Designing a minibinder against ribosomal protein L7/L12

The target is ribosomal protein L7/L12 from Streptomyces.

Target sequence: MTDGYFLLVCDDVPHDVVLTDPGVRVMDVVRVVRRLTGLSLWHSRVLATRIPAVILTCVSEENAAAAASALRDAGARAETREHPEPYAPNH

Starting binder sequence: SAEELVRELRSRLPEEDKPYFDDDMLNFLVEEVAKADSEEDQRKAAEAMYEDFISGIDWHLSQ

Co-folded model of the target and the binder:
Amino acid sequence: MTDGYFLLVCDDVPHDVVLTDPGVRVMDVVRVVRRLTGLSLWHSRVLATRIPAVILTCVSEENAAAAASALRDAGARAETREHPEPYAPNH
Amino acid sequence: SAEELVRELRSRLPEEDKPYFDDDMLNFLVEEVAKADSEEDQRKAAEAMYEDFISGIDWHLSQ
């Protein structure tokens, strides 16, 4: 007894953006973090200086890539990562 | 001037909060306020940036 099912191939896996190094132009990076997150200036500065920091979570791959590019243009090092599942069924 | 407006905002802070408002923060805020085209708009921008800064400090202290 098997109900019908199908494999879902999801090309739009949620991503996170992680800031790993603000570089030398820290306040330029803070400006980008504030723009990306909508957070207060001080909160954005804390994120940019207490690395590694998740700047964005659960965004599209396209938006994650654009955000990482903006951070790198400001002189930072940033990565995009597939978002881990918060409640994995396996433990 | 934009600098005078931002320094006046810093002067309002309790002494224990002033270290959060260091020279890098001062310079950032002066640049943002200076983008406005008139003294009135600069005052509005300075007040908005102050409220933003205070909310961030309140968040930080609540952690």

All structures and effects on binding described here are computed predictions, and none has been tested by experiment.

1. The first candidate carries D22Q, in a binder loop where D22 forms a salt bridge with the target's R45. The prediction for this variant is that it binds the target worse than the starting design. Q22 still hydrogen-bonds to R45, but the charge pairing is gone, which probably accounts for the loss. The binder's I57 also loses contact with target W42. The starting sequence remains the working design.

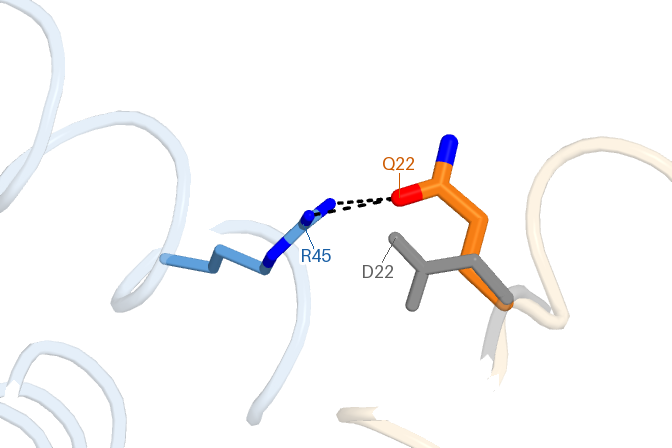
D22Q beside target R45, with the old side chain in gray, the new one in orange and the target residue in blue. Throughout, dashed lines are the polar contacts of just the one model drawn; the discussion ignores those that don't recur across predictions.

2. L29I changes a leucine in binder helix 3 that rests against the target's L41. This change is expected to improve binding. I29 touches the same residue, so the contacts alone do not explain the gain. Isoleucine branches closer to the backbone and may fit this hydrophobic spot more snugly. L29I joins the working design.

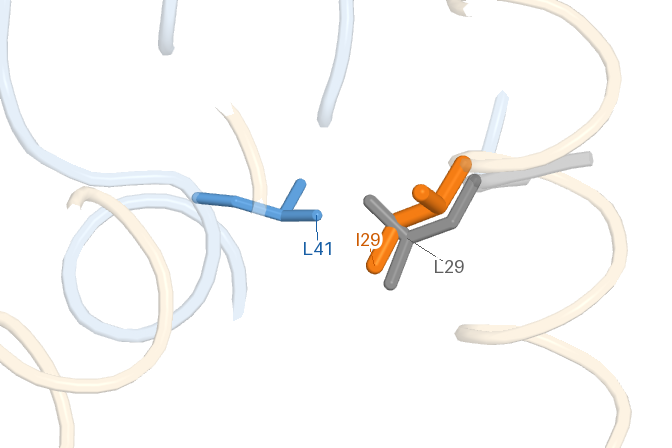
L29I beside target L41.

3. F28R replaces an aromatic ring in binder helix 3 that lies against target M27, R31 and L41. With F28R, the modeled complex seems far more loosely bound. The binder no longer has a reliable placement, so no new contacts can be assigned. Arginine probably fails both by removing a broad nonpolar surface and by bringing positive charge close to R31. F28 stays.

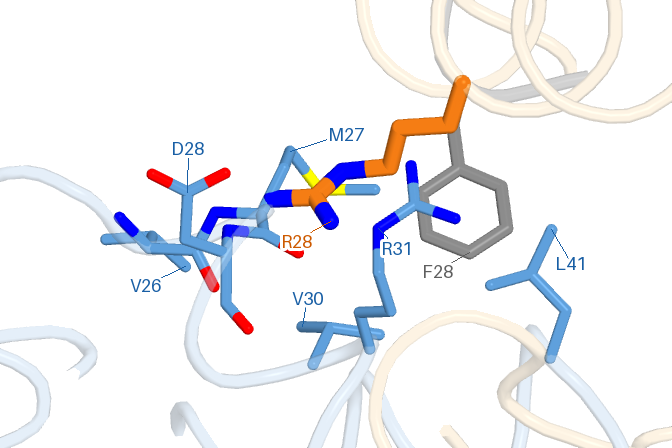
F28R, overlaid on the working design's pose, among target residues including M27, V30, R31 and L41.

4. D52K reverses a charge in binder helix 4. D52 forms a salt bridge with target R34, touches target S40 and hydrogen-bonds to the backbone of target L41. The predicted interaction with the target suffers badly, and the variant's position becomes uncertain. Lysine cannot accept a backbone hydrogen bond and would likely repel R34. The change is dropped.

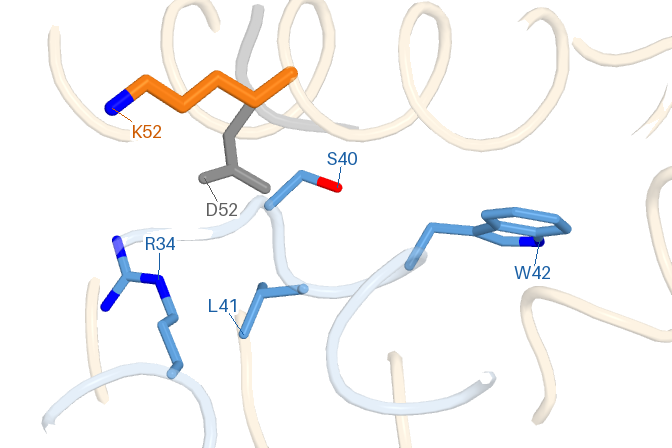
D52K with target R34, S40, L41 and W42.

5. L9I alters a residue in binder helix 1 that makes no consistent contact with the target. According to the prediction, it may render the binder more potent at binding than the working design. I9 has no lasting target contact either, so the interface offers no direct explanation, though a change in the binder's internal packing is possible. The working design now carries L9I/L29I.

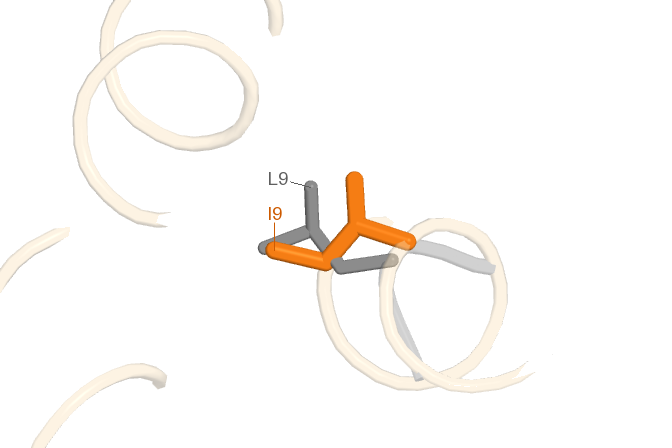
L9I, with no target residue near enough to be shown.

6. D22K puts lysine in place of the binder's loop aspartate that pairs with target R45. The computed verdict is that this variant binds the target far worse. K22 only grazes R45, and a hydrogen bond between binder H60 and target R50 disappears. Turning attraction into repulsion probably explains why lysine costs more here than neutral glutamine. D22 is retained.

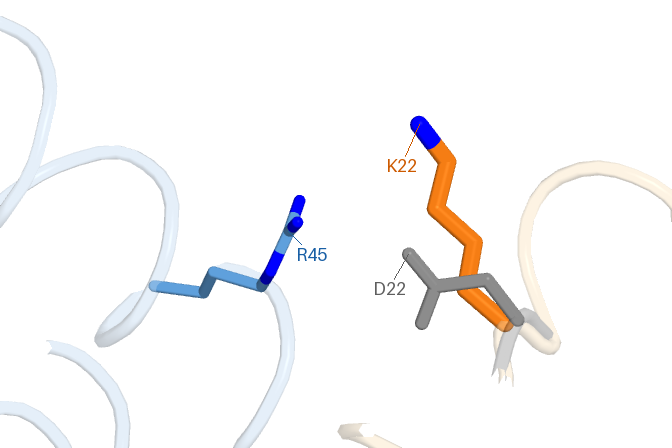
D22K beside target R45.

7. I29E places an acid in binder helix 3, where isoleucine leans on target L41. The change is expected to weaken binding. E29 still reaches L41, but a leucine side chain offers a carboxylate nothing in return for the water it displaces. The position appears to prefer a nonpolar residue, and I29 stays.

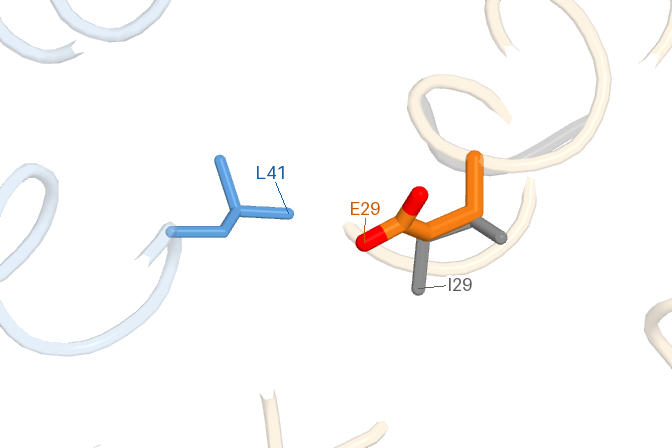
I29E beside target L41.

8. D22Q is now tried in the L9I/L29I background, again replacing the aspartate that bridges to target R45. With this change, the predicted complex seems more loosely bound. Q22 hydrogen-bonds to R45, and binder F53 gains a contact with target W42. Neither appears to make up for the missing salt bridge, so the working design keeps D22.

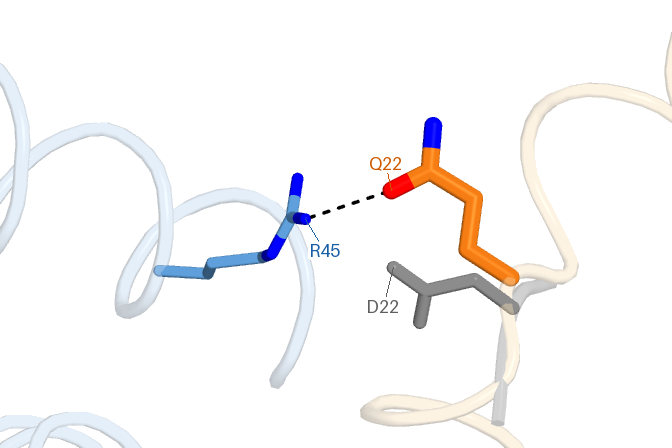
D22Q with target R45.

9. M25I changes a methionine in binder helix 3 that nestles against target L41, W42 and R45. The modeled interaction with the target benefits. I25 keeps those partners, while in binder helix 4, M49 gains contacts with target R34 and L41, and F53 with target W42. The shorter, less flexible isoleucine may let that helix settle closer to the target. The working design becomes L9I/M25I/L29I.

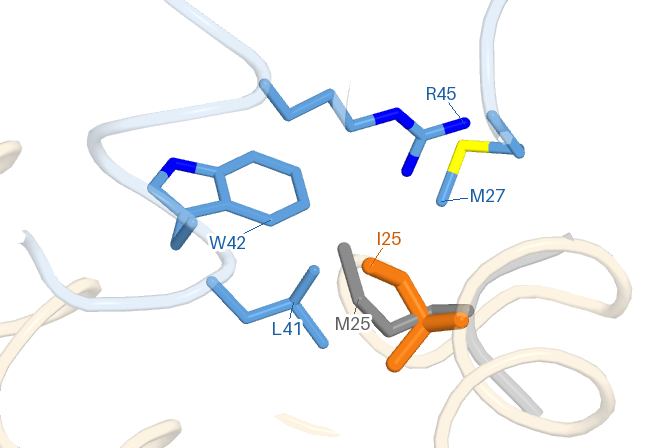
M25I among target M27, L41, W42 and R45.

10. F28H exchanges one ring for another in binder helix 3, where phenylalanine now contacts target M27, R31, R34 and L41. The prediction suggests that it may leave the binder far less potent at binding than the working design. No dependable bound arrangement emerges. Histidine is smaller and more polar, so this result, together with F28R, points to a need for a large hydrophobic side chain. F28 is kept.

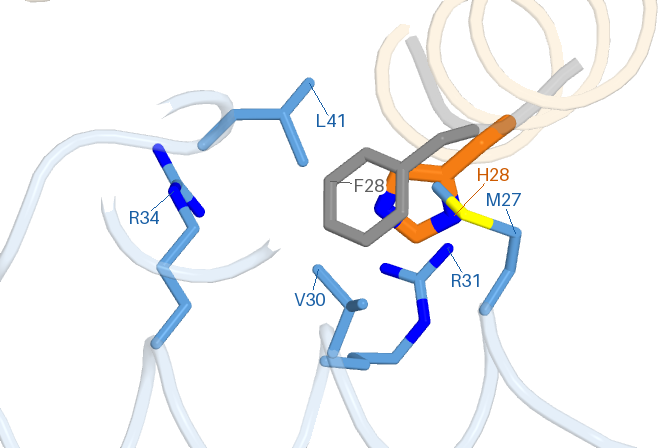
F28H, overlaid on the working design's pose, with target M27, V30, R31, R34 and L41.

11. H60Q alters a histidine in binder helix 4 that hydrogen-bonds to target W42 and lies against both W42 and V46. This variant is predicted to bind the target about the same. Q60 preserves the hydrogen bond and packing with W42 but no longer touches V46, and binder F53 loses its contact with W42. Keeping a polar partner for the tryptophan may be enough here. The change is not adopted.

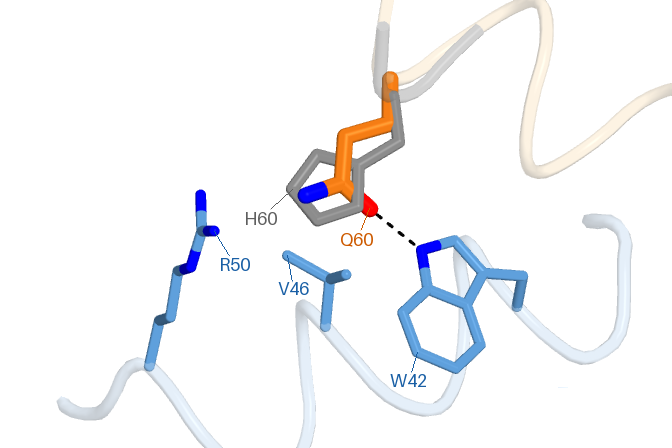
H60Q with target W42, V46 and R50.

12. D24E lengthens an acid in binder helix 3 that touches target M27 and forms a salt bridge with target R45. It is expected to leave binding roughly as is. E24 makes the same contacts, suggesting that there is room for the extra methylene but little to gain from it. The working design keeps D24.

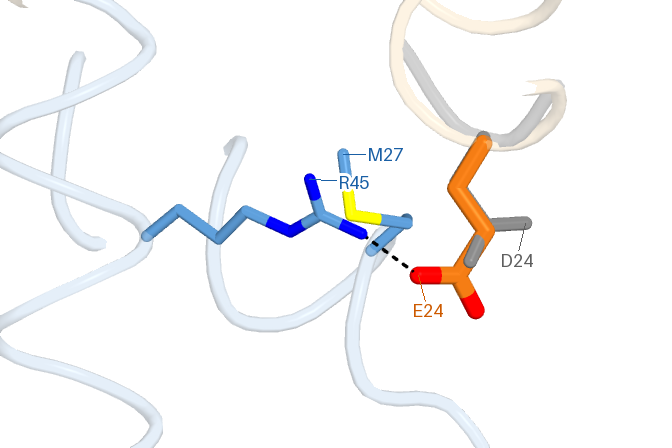
D24E with target M27 and R45.

13. I25K introduces lysine where the binder's isoleucine sits against target L41, W42 and R45. With I25K, the computed complex seems much more loosely bound, and the binder cannot be placed with any certainty. Methionine and isoleucine both offer a nonpolar surface here, whereas lysine would probably bury a positive charge next to R45. I25 stays.

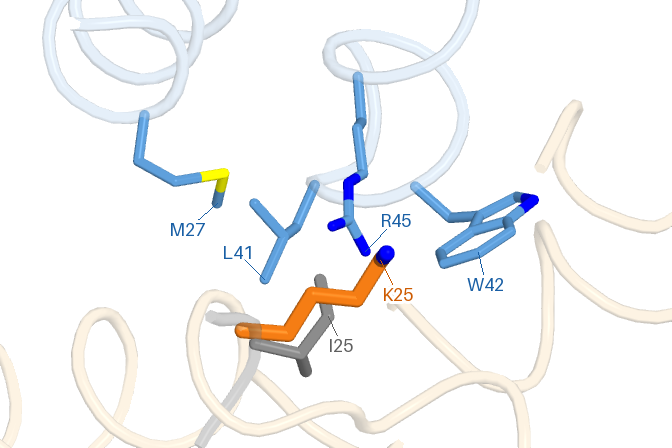
I25K, overlaid on the working design's pose, with target M27, L41, W42 and R45.

14. L5I changes a leucine in binder helix 1 that has no persistent contact with the target. The predicted interaction with the target suffers. I5 makes no regular contact either, leaving the cause unclear. The same exchange is favorable at binder position 9, so its effect may depend on local packing within the binder. L5 is retained.

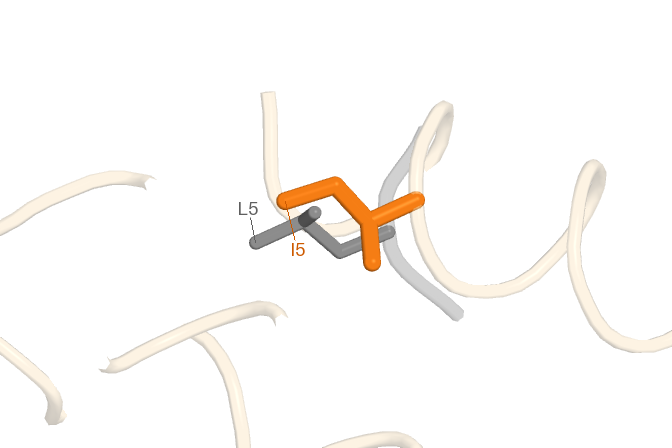
L5I, with no target residue close enough to appear.

15. M49Y puts an aromatic ring in binder helix 4, where methionine touches target R34 and L41. In the prediction, it leaves the binder about as potent at binding as the working design. Y49 only brushes R34 and no longer meets L41, which suggests that the methionine's contacts are not essential. The change is not carried forward.

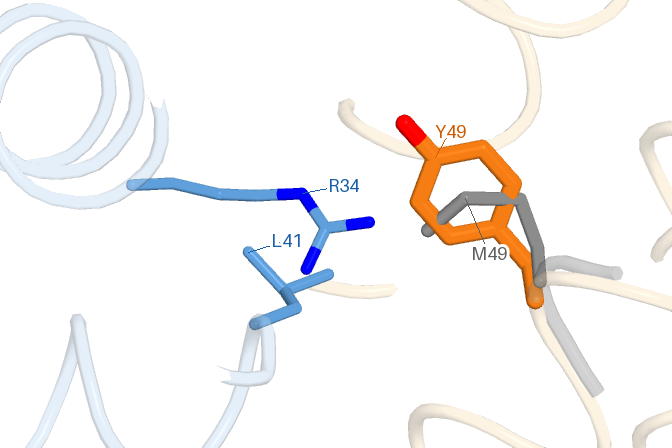
M49Y with target R34 and L41.

16. F53H replaces a phenylalanine in binder helix 4 that rests on target W42. The modeled result is that this variant binds the target worse. H53 still touches W42, but binder I29 and M49 both lose contact with target L41. The larger, less polar phenylalanine may help hold the surrounding hydrophobic cluster in place. F53 stays.

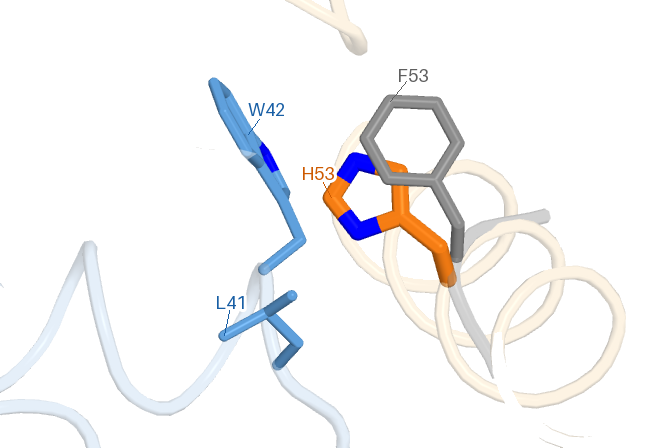
F53H with target L41 and W42.

17. E31Q swaps an acid for an amide in binder helix 3, where E31 forms a salt bridge with the target's R31. It is expected to leave binding essentially unchanged. Q31 hydrogen-bonds to the same arginine. Binder E32 also pairs with that residue, which may make the charge on E31 dispensable. The working design is left as it is.

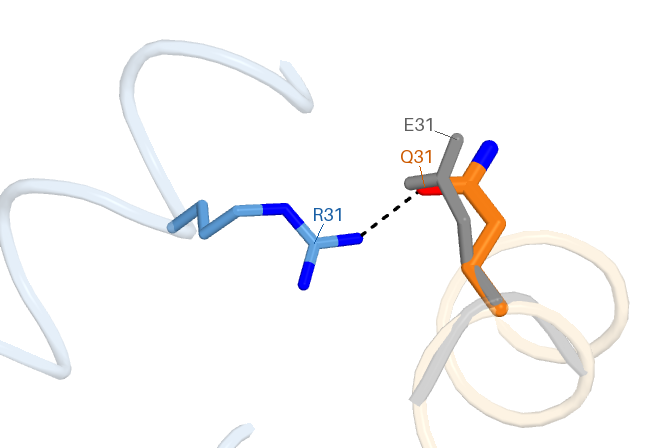
E31Q beside target R31.

18. D52Q puts a neutral amide in place of the binder aspartate that engages target R34, S40 and the backbone of L41. The computed interaction with the target suffers severely, and no trustworthy binding geometry remains. Because glutamine and lysine both fare so poorly, repulsion alone is an unlikely explanation. The site probably needs aspartate's negative charge, its short reach, or both. D52 is kept.

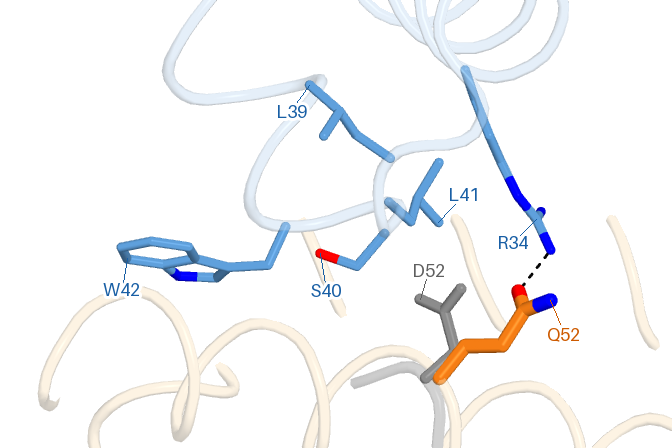
D52Q with target R34, L39, S40, L41 and W42.

19. H60D places an acid in binder helix 4, where histidine hydrogen-bonds to target W42 and contacts both W42 and V46. The prediction is that it may leave the binder about equally potent at binding. D60 keeps the hydrogen bond and packing with W42, gives up V46 and gains a salt bridge with target R50. The gain and loss may offset each other, and H60 stays.

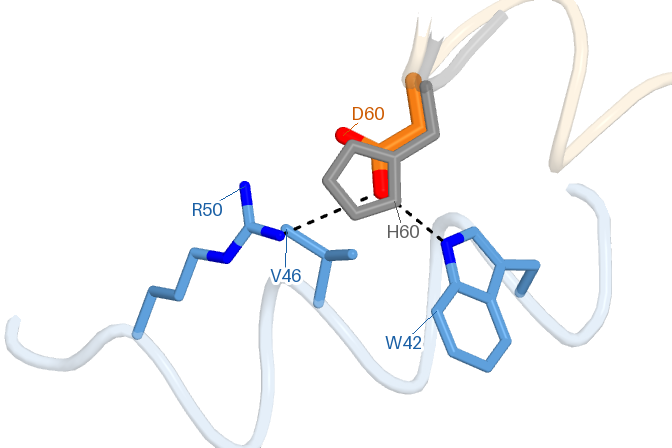
H60D with target W42, V46 and R50.

The best design in the series is L9I/M25I/L29I. It is predicted to bind far better than the starting design, and its interface is modeled with confidence.

Final binder sequence: SAEELVREIRSRLPEEDKPYFDDDILNFIVEEVAKADSEEDQRKAAEAMYEDFISGIDWHLSQ

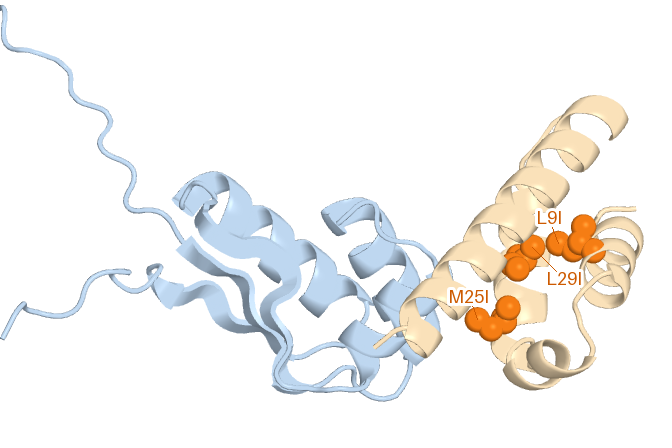
The final complex, with the target in pale blue, the binder in pale orange and the side chains changed by L9I/M25I/L29I as orange spheres.

The predictions favor a binder that covers the target's L41 and W42 with hydrophobic side chains and meets the neighboring arginines with acids. On the binder, the nonpolar surface does best with isoleucine at positions 25 and 29 and phenylalanine at 28 and 53. Its key acids are D52, which engages target R34 and the L41 backbone, and D22, which pairs with target R45. Binder Y20, I57 and W59 add contacts around target W42, H43 and V46, though no candidate tests their importance.

The changes to avoid, by these predictions, are a positive charge at binder position 22, 25, 28 or 52, glutamine in place of either key aspartate, histidine in place of either phenylalanine at the interface, and glutamate at 29. Binder positions 24, 31, 49 and 60 accept the alternatives tried with little predicted effect. Side-chain shape also appears to matter without direct target contact: in binder helix 1, the predictions favor leucine at position 5 and isoleucine at position 9.